# Designing an antibody against a bacterial DUF4435 domain-containing protein

Target sequence: MKYHIEDLRDQLHNHNWIVLKESEGNDLDISEYWTIRHRYQPNKTCTLVFEGMDDLEVLPIEKSYACFLSEEPTISLYFSKSIKLWKRDLNTFILNLNSFIIY

Starting antibody Fv: VH: QVELVQSGAEVKKPGESLKISCKGSGYTFTDYWIGWVRQAPGKGLEWMGIIAPSKGKTRYSPSFQGQVTISADKSISTAYLQWSSLKASDTAMYYCARRSHDVSPRVFGYWGQGTLVTVSS VL: DIALTQPASVSGSPGQSITISCTGTSSDVRKINYVSWYQQHPGKAPKLMIYEDEERPSGVSNRFSGSKSGNTASLTISGLQAEDEADYYCSSPGDRFSSEVFGGGTKLTVL

This is the structural model for those sequences.
């Protein structure tokens, strides 16, 4: 069974992105930070920021409902419960992420 | 059934403090967030902020940060909106609304009836 | 940051279809997404009519439909009835998905 985070990992991998580091969030509504790098841009790293609103002391990444690129926050992904919207938006997010790193 | 019941209308003078309430029933209060929305007379809706009642985590609209305090008392399933010093421009209808699990985390599916706050000298 | 522009008013006759628009006014890279629509009758709390661009909550008439193309969302009301006369607000996530922005609202008059 795939879930939002597992699907995101798979799509990043399939599009030549490597997750270098996963760090605990240290802001009020941030669950994790992922440091990522594109295989063909080895000197550039960027950061995915995972947003959640659960009241847990440590917010599990599975409880996140969105993520965004720290360097360009308009590149963002809502973790929709609609399969149709999820597939569309995950694909759009990966395309936008690839375009960002190339430029 | 889910219900949000707000405290009654208030008439205040500039400089006075005020705390209005929103009591949730028909659901587990700490499982959902409560948002506050302002509507000035004859004007549109403005999102003010949101609270997660379990530990009291809040997020405010930039326009309202530092202007109001959002809080909750989970022991009585109640959220609050509070001013330390009212201004005439705070005259508005104030709604609380629950973020619905049934639809989307950021969608306000259940609303209170509103609390009219009038601030005049 | 992001702002939502709606026409101040629209009108239609009973039985007609009308459309209310909601356009994002932020940068050309960012587009609106996950748009909701709320109906508000005078003196009443808003009621959710559409969420996630095009989905209807249980109990909302199928005369109400939502759509989105590019940076513009639309609420379409078919078979217009007198009870549809109300204010309509679109909303979308703000800078964070935990935040919300409302459009300025559209007064629908049924003639």
């Amino acid at each position: 069974m795939k879930y939002h985070i597992e699907d995101l990992r798979d799509q990043l991998h399939n599009h030549n992105w490597i997750v270098l580091k996963e760090s605990e969030g240290n802001d009020l509504d941030i669950s994790e930070y992922w440091t990522i790098r594109h295989r063909y841009q080895p000197n550039k790293t960027c950061t995915l920021v995972f947003e959640g609103m659960d009241d847990l002391e440590v917010l599990p990444i599975e409880k996140s409902y969105a993520c965004f690129l720290s360097e360009e926050p308009t590149i963002s992904l809502y973790f929709s419960k609609s399969i149709k919207l999820w597939k569309r938006d995950l694909n759009t997010f990966i395309l936008n992420l690839n375009s960002f790193i190339i430029y | 059934q889910v219900e949000l019941v707000q405290s009654g209308a208030e008439v205040k003078k500039p400089g006075e403090s005020l705390k209005i309430s929103c009591k949730g029933s028909g659901y587990t209060f700490t499982d959902y967030w409560i948002g506050w929305v302002r509507q000035a007379p004859g004007k549109g809706l403005e999102w003010m902020g949101i609270i997660a009642p379990s530990k009291g985590k809040t997020r405010y609209s930039p326009s309202f940060q530092g202007q109001v305090t959002i809080s909750a008392d989970k022991s009585i399933s109640t959220a609050y909106l509070q001013w330390s010093s009212l201004k005439a421009s705070d005259t508005a209808m104030y709604y609380c609304a629950r973020r619905s699990h049934d639809v989307s985390p950021r969608v306000f599916g259940y609303w209170g009836q509103g609390t009219l706050v009038t601030v005049s000298s | 940051d992001i702002a939502l522009t709606q026409p101040a008013s629209v009108s239609g006759s009973p039985g007609q279809s009308i459309t209310i628009s909601c356009t994002g006014t932020s940068s050309d890279v960012r587009k609106i997404n996950y748009v909701s629509w709320y109906q508000q009758h005078p003196g009443k709390a808003p009621k959710l009519m559409i969420y996630e661009d095009e989905e209807r909550p249980s109990g909302v008439s199928n005369r109400f439909s939502g759509s989105k193309s590019g940076n513009t969302a639309s609420l379409t009301i078919s078979g217009l009835q007198a009870e549809d006369e109300a204010d309509y607000y679109c909303s979308s996530p703000g800078d964070r998905f935990s935040s919300e922005v409302f459009g300025g609202g559209t007064k629908l008059t049924v003639l």

The prefixes H: and L: mark the antibody's heavy and light chains, and residues without a prefix belong to the target. Numbering runs sequentially along each chain.

The site includes acidic loops around Asp29 and Asp55, strands bearing Glu51, Tyr65, Phe68 and Tyr78, and helical residues Leu85, Arg88 and Asp89. CDR-H2 faces the loops, CDR-L3 lies across the strands, and CDR-L1 reaches the helix.

All structures, and all effects on binding, are computed rather than measured. Each mutant is made from, and compared with, the best design so far, called the template.

## The CDR3 loops and the target's strands

The first mutant carries H:R99I, H:P105M and L:D95L. In CDR-H3, H:Arg99 has no stable target contact and H:Pro105 grazes Tyr78, while L:Asp95 in CDR-L3 has no lasting partner. After these substitutions, does the antibody bind more or less avidly?

Prediction: More avidly, it seems, and this mutant becomes the template. L:Leu95 now rests against Thr74, and H:Arg59 settles against Asp29. H:Ile99 stays off the target, and H:Met105 still only brushes Tyr78. The leucine's nonpolar contact is a plausible contributor, but the substitutions share the credit.

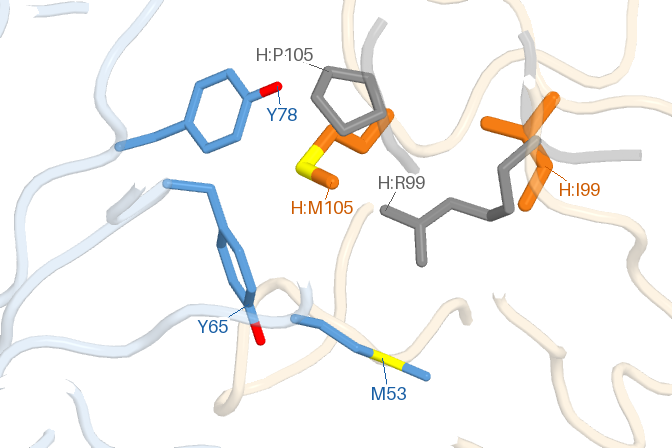
H:P105M and H:R99I are shown with Met53, Tyr65 and Tyr78, with old side chains in gray, new ones in orange and target residues in blue. These views use one predicted model apiece and draw its polar contacts as dashes; only those that persist from model to model count as bonds in the text.

Next come H:G56N, L:L95G and L:R96Y. H:Gly56 in CDR-H2 is free of the target, and L:Leu95 touches Thr74. L:Arg96 forms salt bridges with Asp29 and Glu51 and leans on Phe68. How would you characterise the effect on binding?

Prediction: Very unfavourable, so the template stays. The antibody cannot be placed reliably, leaving no new contacts to inspect. Tyrosine lacks the charge that pairs with these acids, and glycine may also loosen the loop.

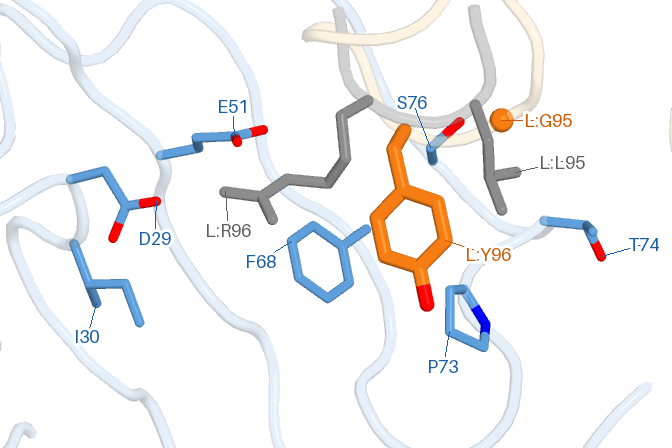
L:R96Y and L:L95G are shown with Asp29, Glu51, Phe68 and Thr74.

## CDR-H2 and the acidic loops

Consider H:D31K, H:K57F and H:G109A. H:Asp31 in CDR-H1 and H:Gly109 in CDR-H3 make no lasting target contact. H:Lys57 touches Met53 and hydrogen-bonds to the backbone of Asp27, Asp54 and Leu56. Would you expect these substitutions to loosen the antibody's hold?

Prediction: No, they tighten it, and all are carried forward. H:Phe57 lies against Leu28, Asp29 and Met53. H:Lys55 gains a hydrogen bond to the Glu57 backbone but loses its packing with Asp55, as H:Arg59 does with Asp29. Covering leucine and methionine with a ring may outweigh the lost hydrogen bonds, although H:Lys31 and H:Ala109, both off the target, could help indirectly.

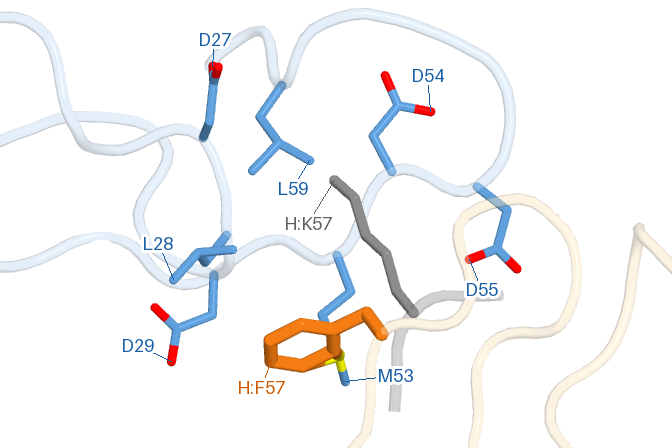
H:K57F is shown with Asp27, Leu28, Asp29, Met53 and Asp54.

Now take H:F57N, H:D102T and L:R96F. H:Phe57 covers the Leu28 patch, H:Asp102 in CDR-H3 forms a salt bridge with Lys81, and L:Arg96 pairs with Glu51 beside Phe68. Can you tell whether this mutant binds less or more avidly than the template?

Prediction: Far less avidly, and it is set aside. No dependable bound arrangement emerges. Removing charge pairs along with a nonpolar contact probably costs too much, though the effects cannot be separated.

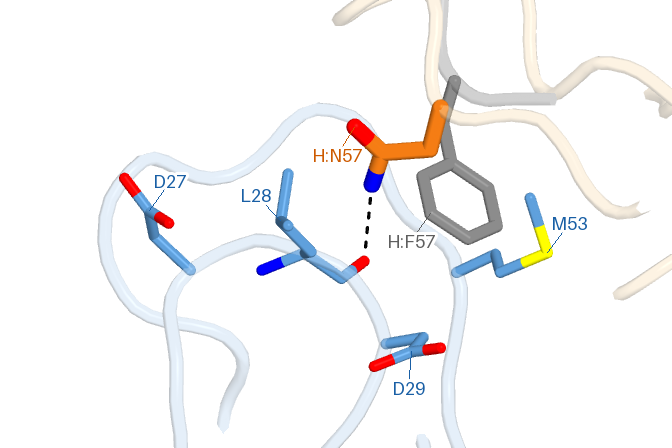
H:F57N is shown with Asp27, Leu28, Asp29 and Met53.

## The patches around Thr74 and Leu28

The next mutant combines L:R30G, L:L95E and L:E100L. L:Arg30 in CDR-L1 hydrogen-bonds to Ser76, L:Leu95 meets Thr74, and L:Glu100 in CDR-L3 has no regular partner. How does predicted affinity change?

Prediction: It falls sharply, and the template is kept. L:Gly30 and L:Leu100 do not engage the target, and L:Glu95 just skims Pro73. H:Met105 gains contact with Tyr65 and H:Arg106 with Tyr78, but the links from H:Lys55 to Glu57, H:Ser104 to Lys81 and L:Asn33 to Asp89 disappear. Losing the grip on Thr74 and Ser76 may unsettle the wider interface.

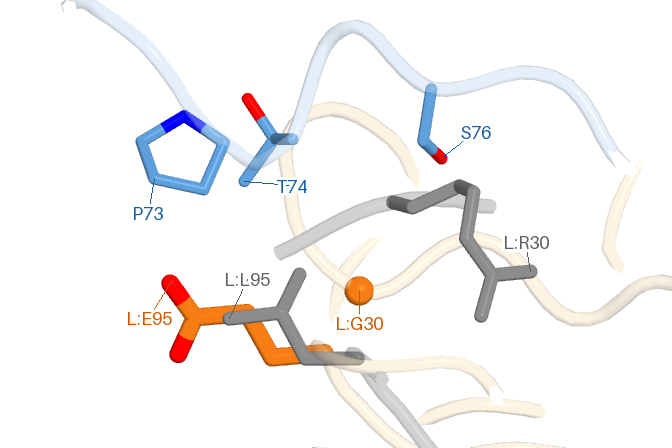
L:L95E and L:R30G are shown with Pro73, Thr74 and Ser76.

In the heavy chain, try H:A52S, H:F57K and H:M105P. H:Ala52 has no stable target contact, H:Phe57 covers Leu28, Asp29 and Met53, and the H:Met105 backbone hydrogen-bonds to Tyr78. Does this combination reduce binding?

Prediction: Yes, greatly, so it is dropped. H:Ser52 bonds to the Asp54 backbone and H:Pro105 sits against Tyr65 and Tyr78, but H:Lys57 retains only Leu28. The new contacts apparently cannot repay the loss of the aromatic ring and the backbone bond to Tyr78.

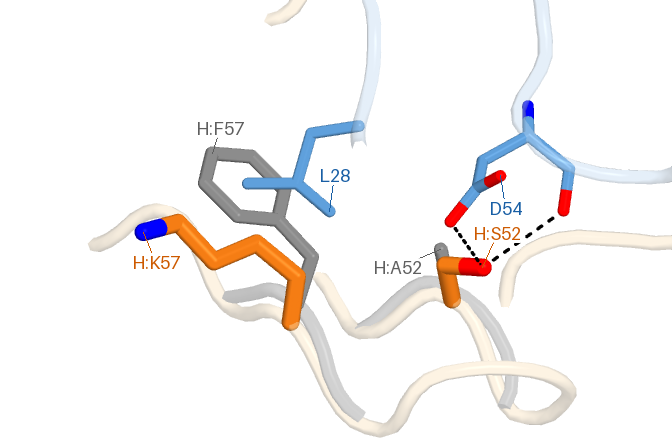
H:F57K and H:A52S are shown with Leu28 and Asp54, with the old binder laid onto the new pose.

Return to the light chain with L:R30N, L:L95D and L:S98T. L:Arg30 bonds to Serine 76, L:Leu95 touches Thr74, and L:Ser98 lightly brushes Glu51, Met53 and Tyr65. After these substitutions, is binding more or less avid?

Prediction: Much less avid, it seems, and the template stands. L:Asn30 loses Ser76, L:Asp95 only grazes Pro73 and Thr74, and L:Thr98 remains marginal. Elsewhere, H:Ser104 gains packing with Tyr78 and L:Tyr34 with Asp89, while H:Phe57 loses Met53 and H:Lys55 loses Glu57. Once again an acid at L:95 accompanies the loss of L:Arg30, so either could be responsible.

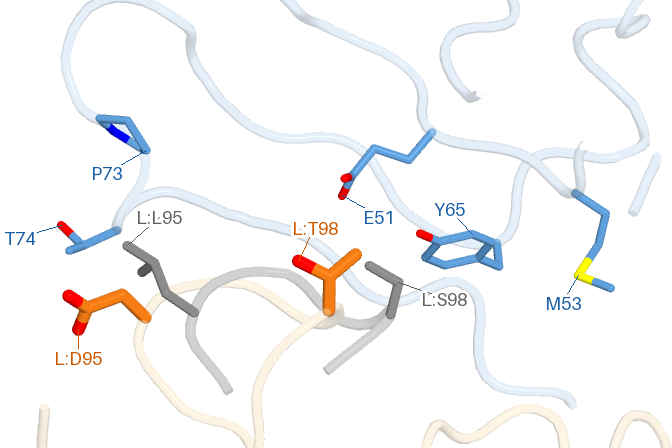
L:L95D and L:S98T are shown with Glu51, Met53, Tyr65, Pro73 and Thr74.

## CDR-H2 and CDR-L3 along Glu51 to Asp55

Here the substitutions are H:A52K, L:L95M and L:R96L. H:Ala52 is off the target, L:Leu95 rests on Thr74, and L:Arg96 engages Glu51 and Phe68. How would you characterise their effect?

Prediction: Strongly unfavourable, and none is kept. The complex is too uncertain for its contacts to be read. Leucine cannot replace the salt bridge to Glu51, and a long lysine in place of alanine might also crowd CDR-H2.

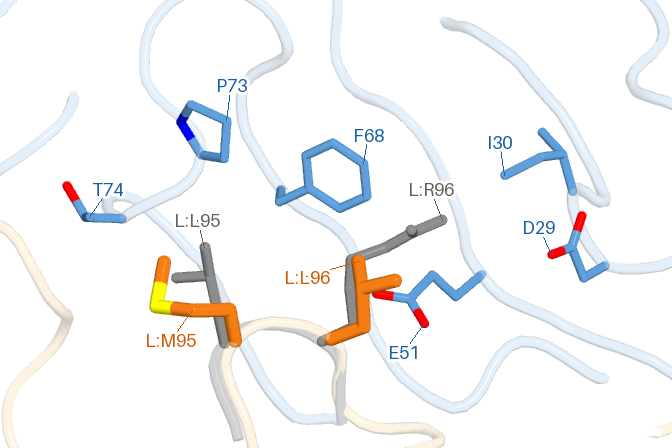
L:R96L and L:L95M are shown with Asp29, Glu51, Phe68 and Thr74.

Another mutant pairs H:R59N with L:R96L. H:Arg59 forms a salt bridge with Asp29, as L:Arg96 does with Glu51. Would you expect the hold to loosen?

Prediction: Yes, considerably, so the template is unchanged. Again there is no trustworthy placement on the target. The likely reason is that neutral side chains leave this acidic surface without its positive partners.

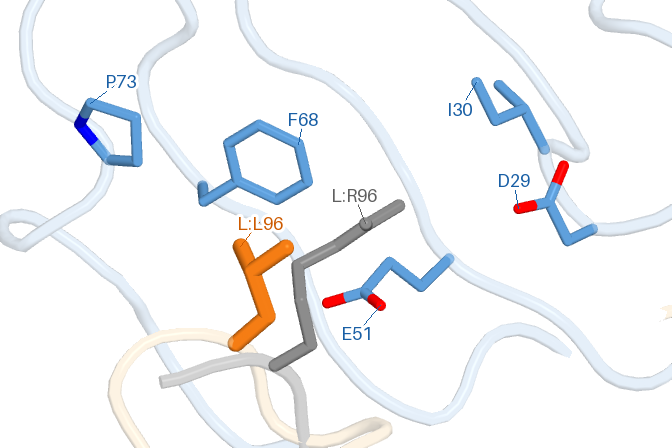
L:R96L is shown with Asp29, Ile30, Glu51, Phe68 and Pro73.

H:S54G comes alone, at a CDR-H2 serine that sits against Asp55. Would you say this mutant binds less or more avidly than the template?

Prediction: More avidly, and it becomes the template. H:Gly54 hardly meets Asp55, while the H:Asp102 backbone gains a hydrogen bond to Lys81. The gain belongs to this substitution, but the local contacts do not explain it. Perhaps glycine's backbone freedom lets the antibody seat more comfortably.

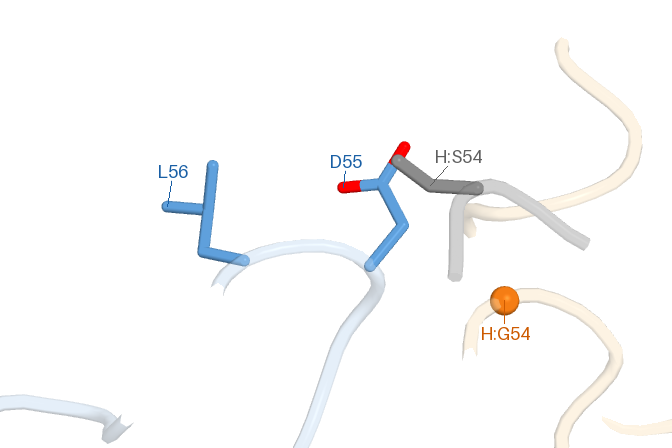
H:S54G is shown with Asp55 and Leu56.

## Around Lys81 and the helix

Consider H:F57I, H:S104Q and L:N33Q. H:Phe57 contacts Leu28, Asp29 and Met53, H:Ser104 touches Lys81, and L:Asn33 in CDR-L1 hydrogen-bonds to Arg88 and Asp89. What happens to predicted affinity?

Prediction: It falls, and the template is retained. H:Ile57 keeps Leu28 and Met53 but not Asp29, H:Gln104 loses the target, and L:Gln33 bonds only to Asp89. Isoleucine probably covers less surface than the ring, and the longer glutamines may fit poorly where short polar side chains sit.

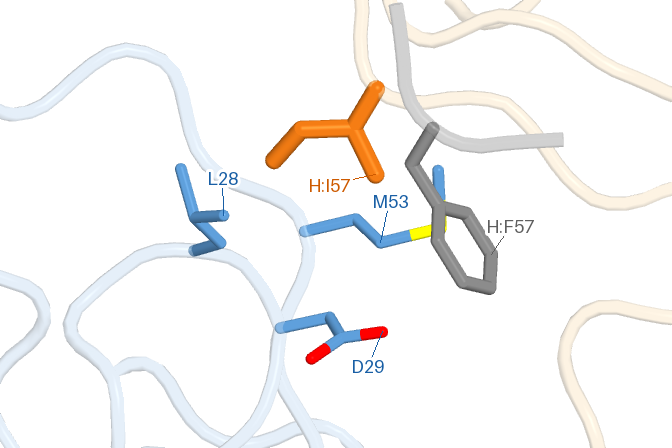
H:F57I is shown with Leu28, Asp29 and Met53.

H:D102Y is another single substitution. In this template, H:Asp102 hydrogen-bonds through its backbone to Lys81. Does tyrosine here reduce binding?

Prediction: Yes, by a wide margin, and it is not adopted. H:Tyr102 contacts Met53 and Lys63 instead of Lys81, and L:Val29 picks up Thr74. A small acid near the lysine appears to be worth more than the added packing of a bulky ring.

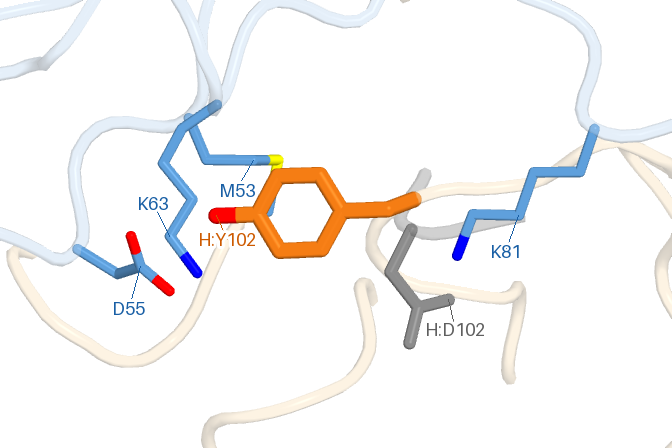
H:D102Y is shown with Met53, Asp55, Lys63 and Lys81.

Now H:D102Y joins L:E52D and L:R96E. H:Asp102 bonds to Lys81, L:Glu52 in CDR-L2 lies against Leu85, and L:Arg96 meets Glu51 and Phe68. After these substitutions, does the antibody bind more or less avidly?

Prediction: Far less avidly, it seems, and the template stays. No binding geometry can be assigned with confidence. The tyrosine is already costly alone, and a glutamate at L:96 would probably repel Glu51.

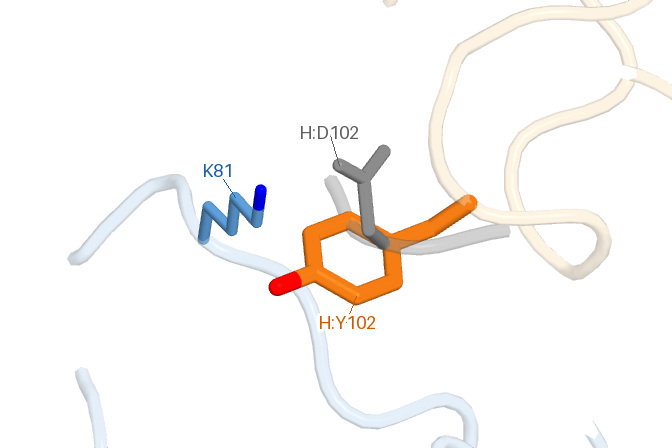
H:D102Y is shown with Lys81.

Take H:R106L and L:E54A. H:Arg106 in CDR-H3 leans on Tyr78, and L:Glu54 in CDR-L2 forms a salt bridge with Lys84. How would you characterise the effect of replacing them?

Prediction: Favourable, and both substitutions enter the template. Neither H:Leu106 nor L:Ala54 keeps a stable target contact, so the contacts do not explain the improvement. Charged groups pay to shed water on binding, and these may have earned little in return.

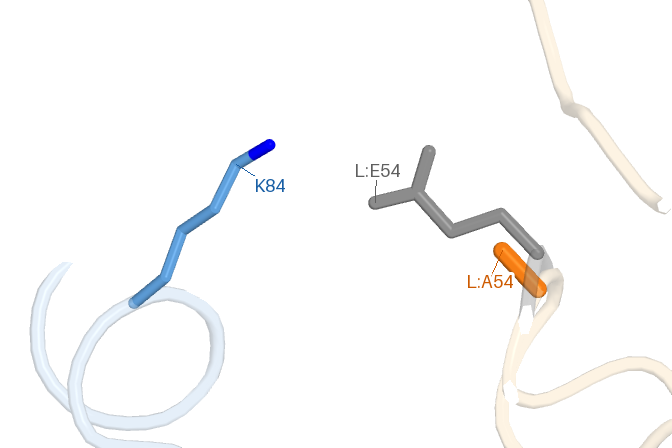
L:E54A is shown with Lys84.

Now try H:Y32N with H:D102E. H:Tyr32 in CDR-H1 has no lasting target contact, and H:Asp102 at this point only grazes Lys81. How does predicted affinity respond?

Prediction: It falls, and neither substitution is kept. Both new residues are off the target, although H:Leu106 gains contact with Tyr78 and L:Phe97 with Ser76. Glutamate preserves the charge, so length may matter at H:102, or H:Tyr32 may support the loops from within.

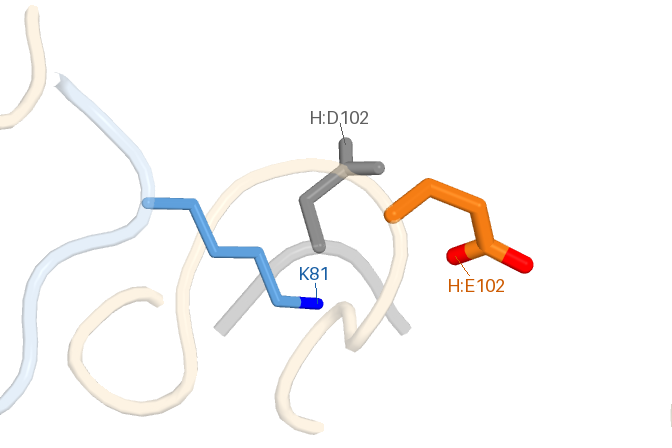
H:D102E is shown with Lys81.

## The whole interface

The best design is the template produced by H:R106L and L:E54A. It also carries H:D31K, H:S54G, H:K57F, H:R99I, H:P105M, H:G109A and L:D95L. It is predicted to bind far better than the starting antibody, and its interface is modelled with confidence.

Final sequence: VH: QVELVQSGAEVKKPGESLKISCKGSGYTFTKYWIGWVRQAPGKGLEWMGIIAPGKGFTRYSPSFQGQVTISADKSISTAYLQWSSLKASDTAMYYCARISHDVSMLVFAYWGQGTLVTVSS VL: DIALTQPASVSGSPGQSITISCTGTSSDVRKINYVSWYQQHPGKAPKLMIYEDAERPSGVSNRFSGSKSGNTASLTISGLQAEDEADYYCSSPGLRFSSEVFGGGTKLTVL

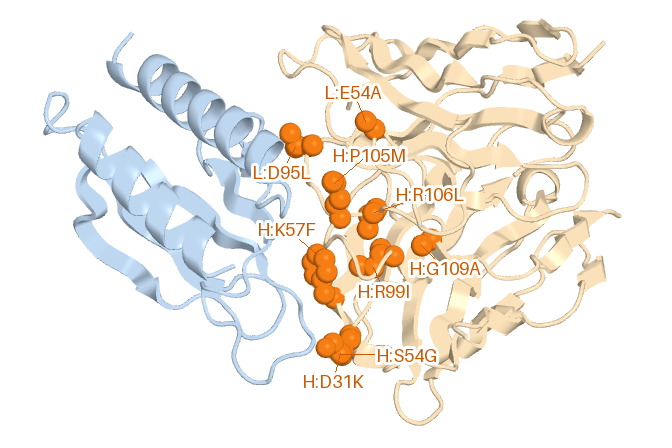
The whole final complex is shown with the target in pale blue, the binder in pale orange and side chains that differ from the start as orange spheres.

The predictions favour positive charge facing the acidic surface. L:Arg96 and H:Arg59 both pair with Glu51 in the final model, and H:Lys55 bonds to the backbone of the nearby loops. Every mutant lacking L:Arg96 fares far worse, though each also carries other substitutions.

Around these charges, they favour nonpolar cover, with an aromatic ring at H:57 over Leu28 and leucine at L:95 against Pro73 and Thr74. H:Trp33 covers Met53 and Tyr65, while H:Met105, L:Tyr34 and L:Phe97 surround Tyr78. Hydrogen bonds run from L:Arg30 to Ser76 and from L:Asn33 to the helix. Compact residues appear to suit the heavy-chain loops, namely glycine at H:54, aspartate at H:102 and, less certainly, serine at H:104.

The predictions argue against neutral or acidic replacements for L:Arg96, an acid at L:95 combined with loss of L:Arg30, and a bulky ring at H:102. They do not require every charge pair, since the salt bridge to Lys84 appears dispensable.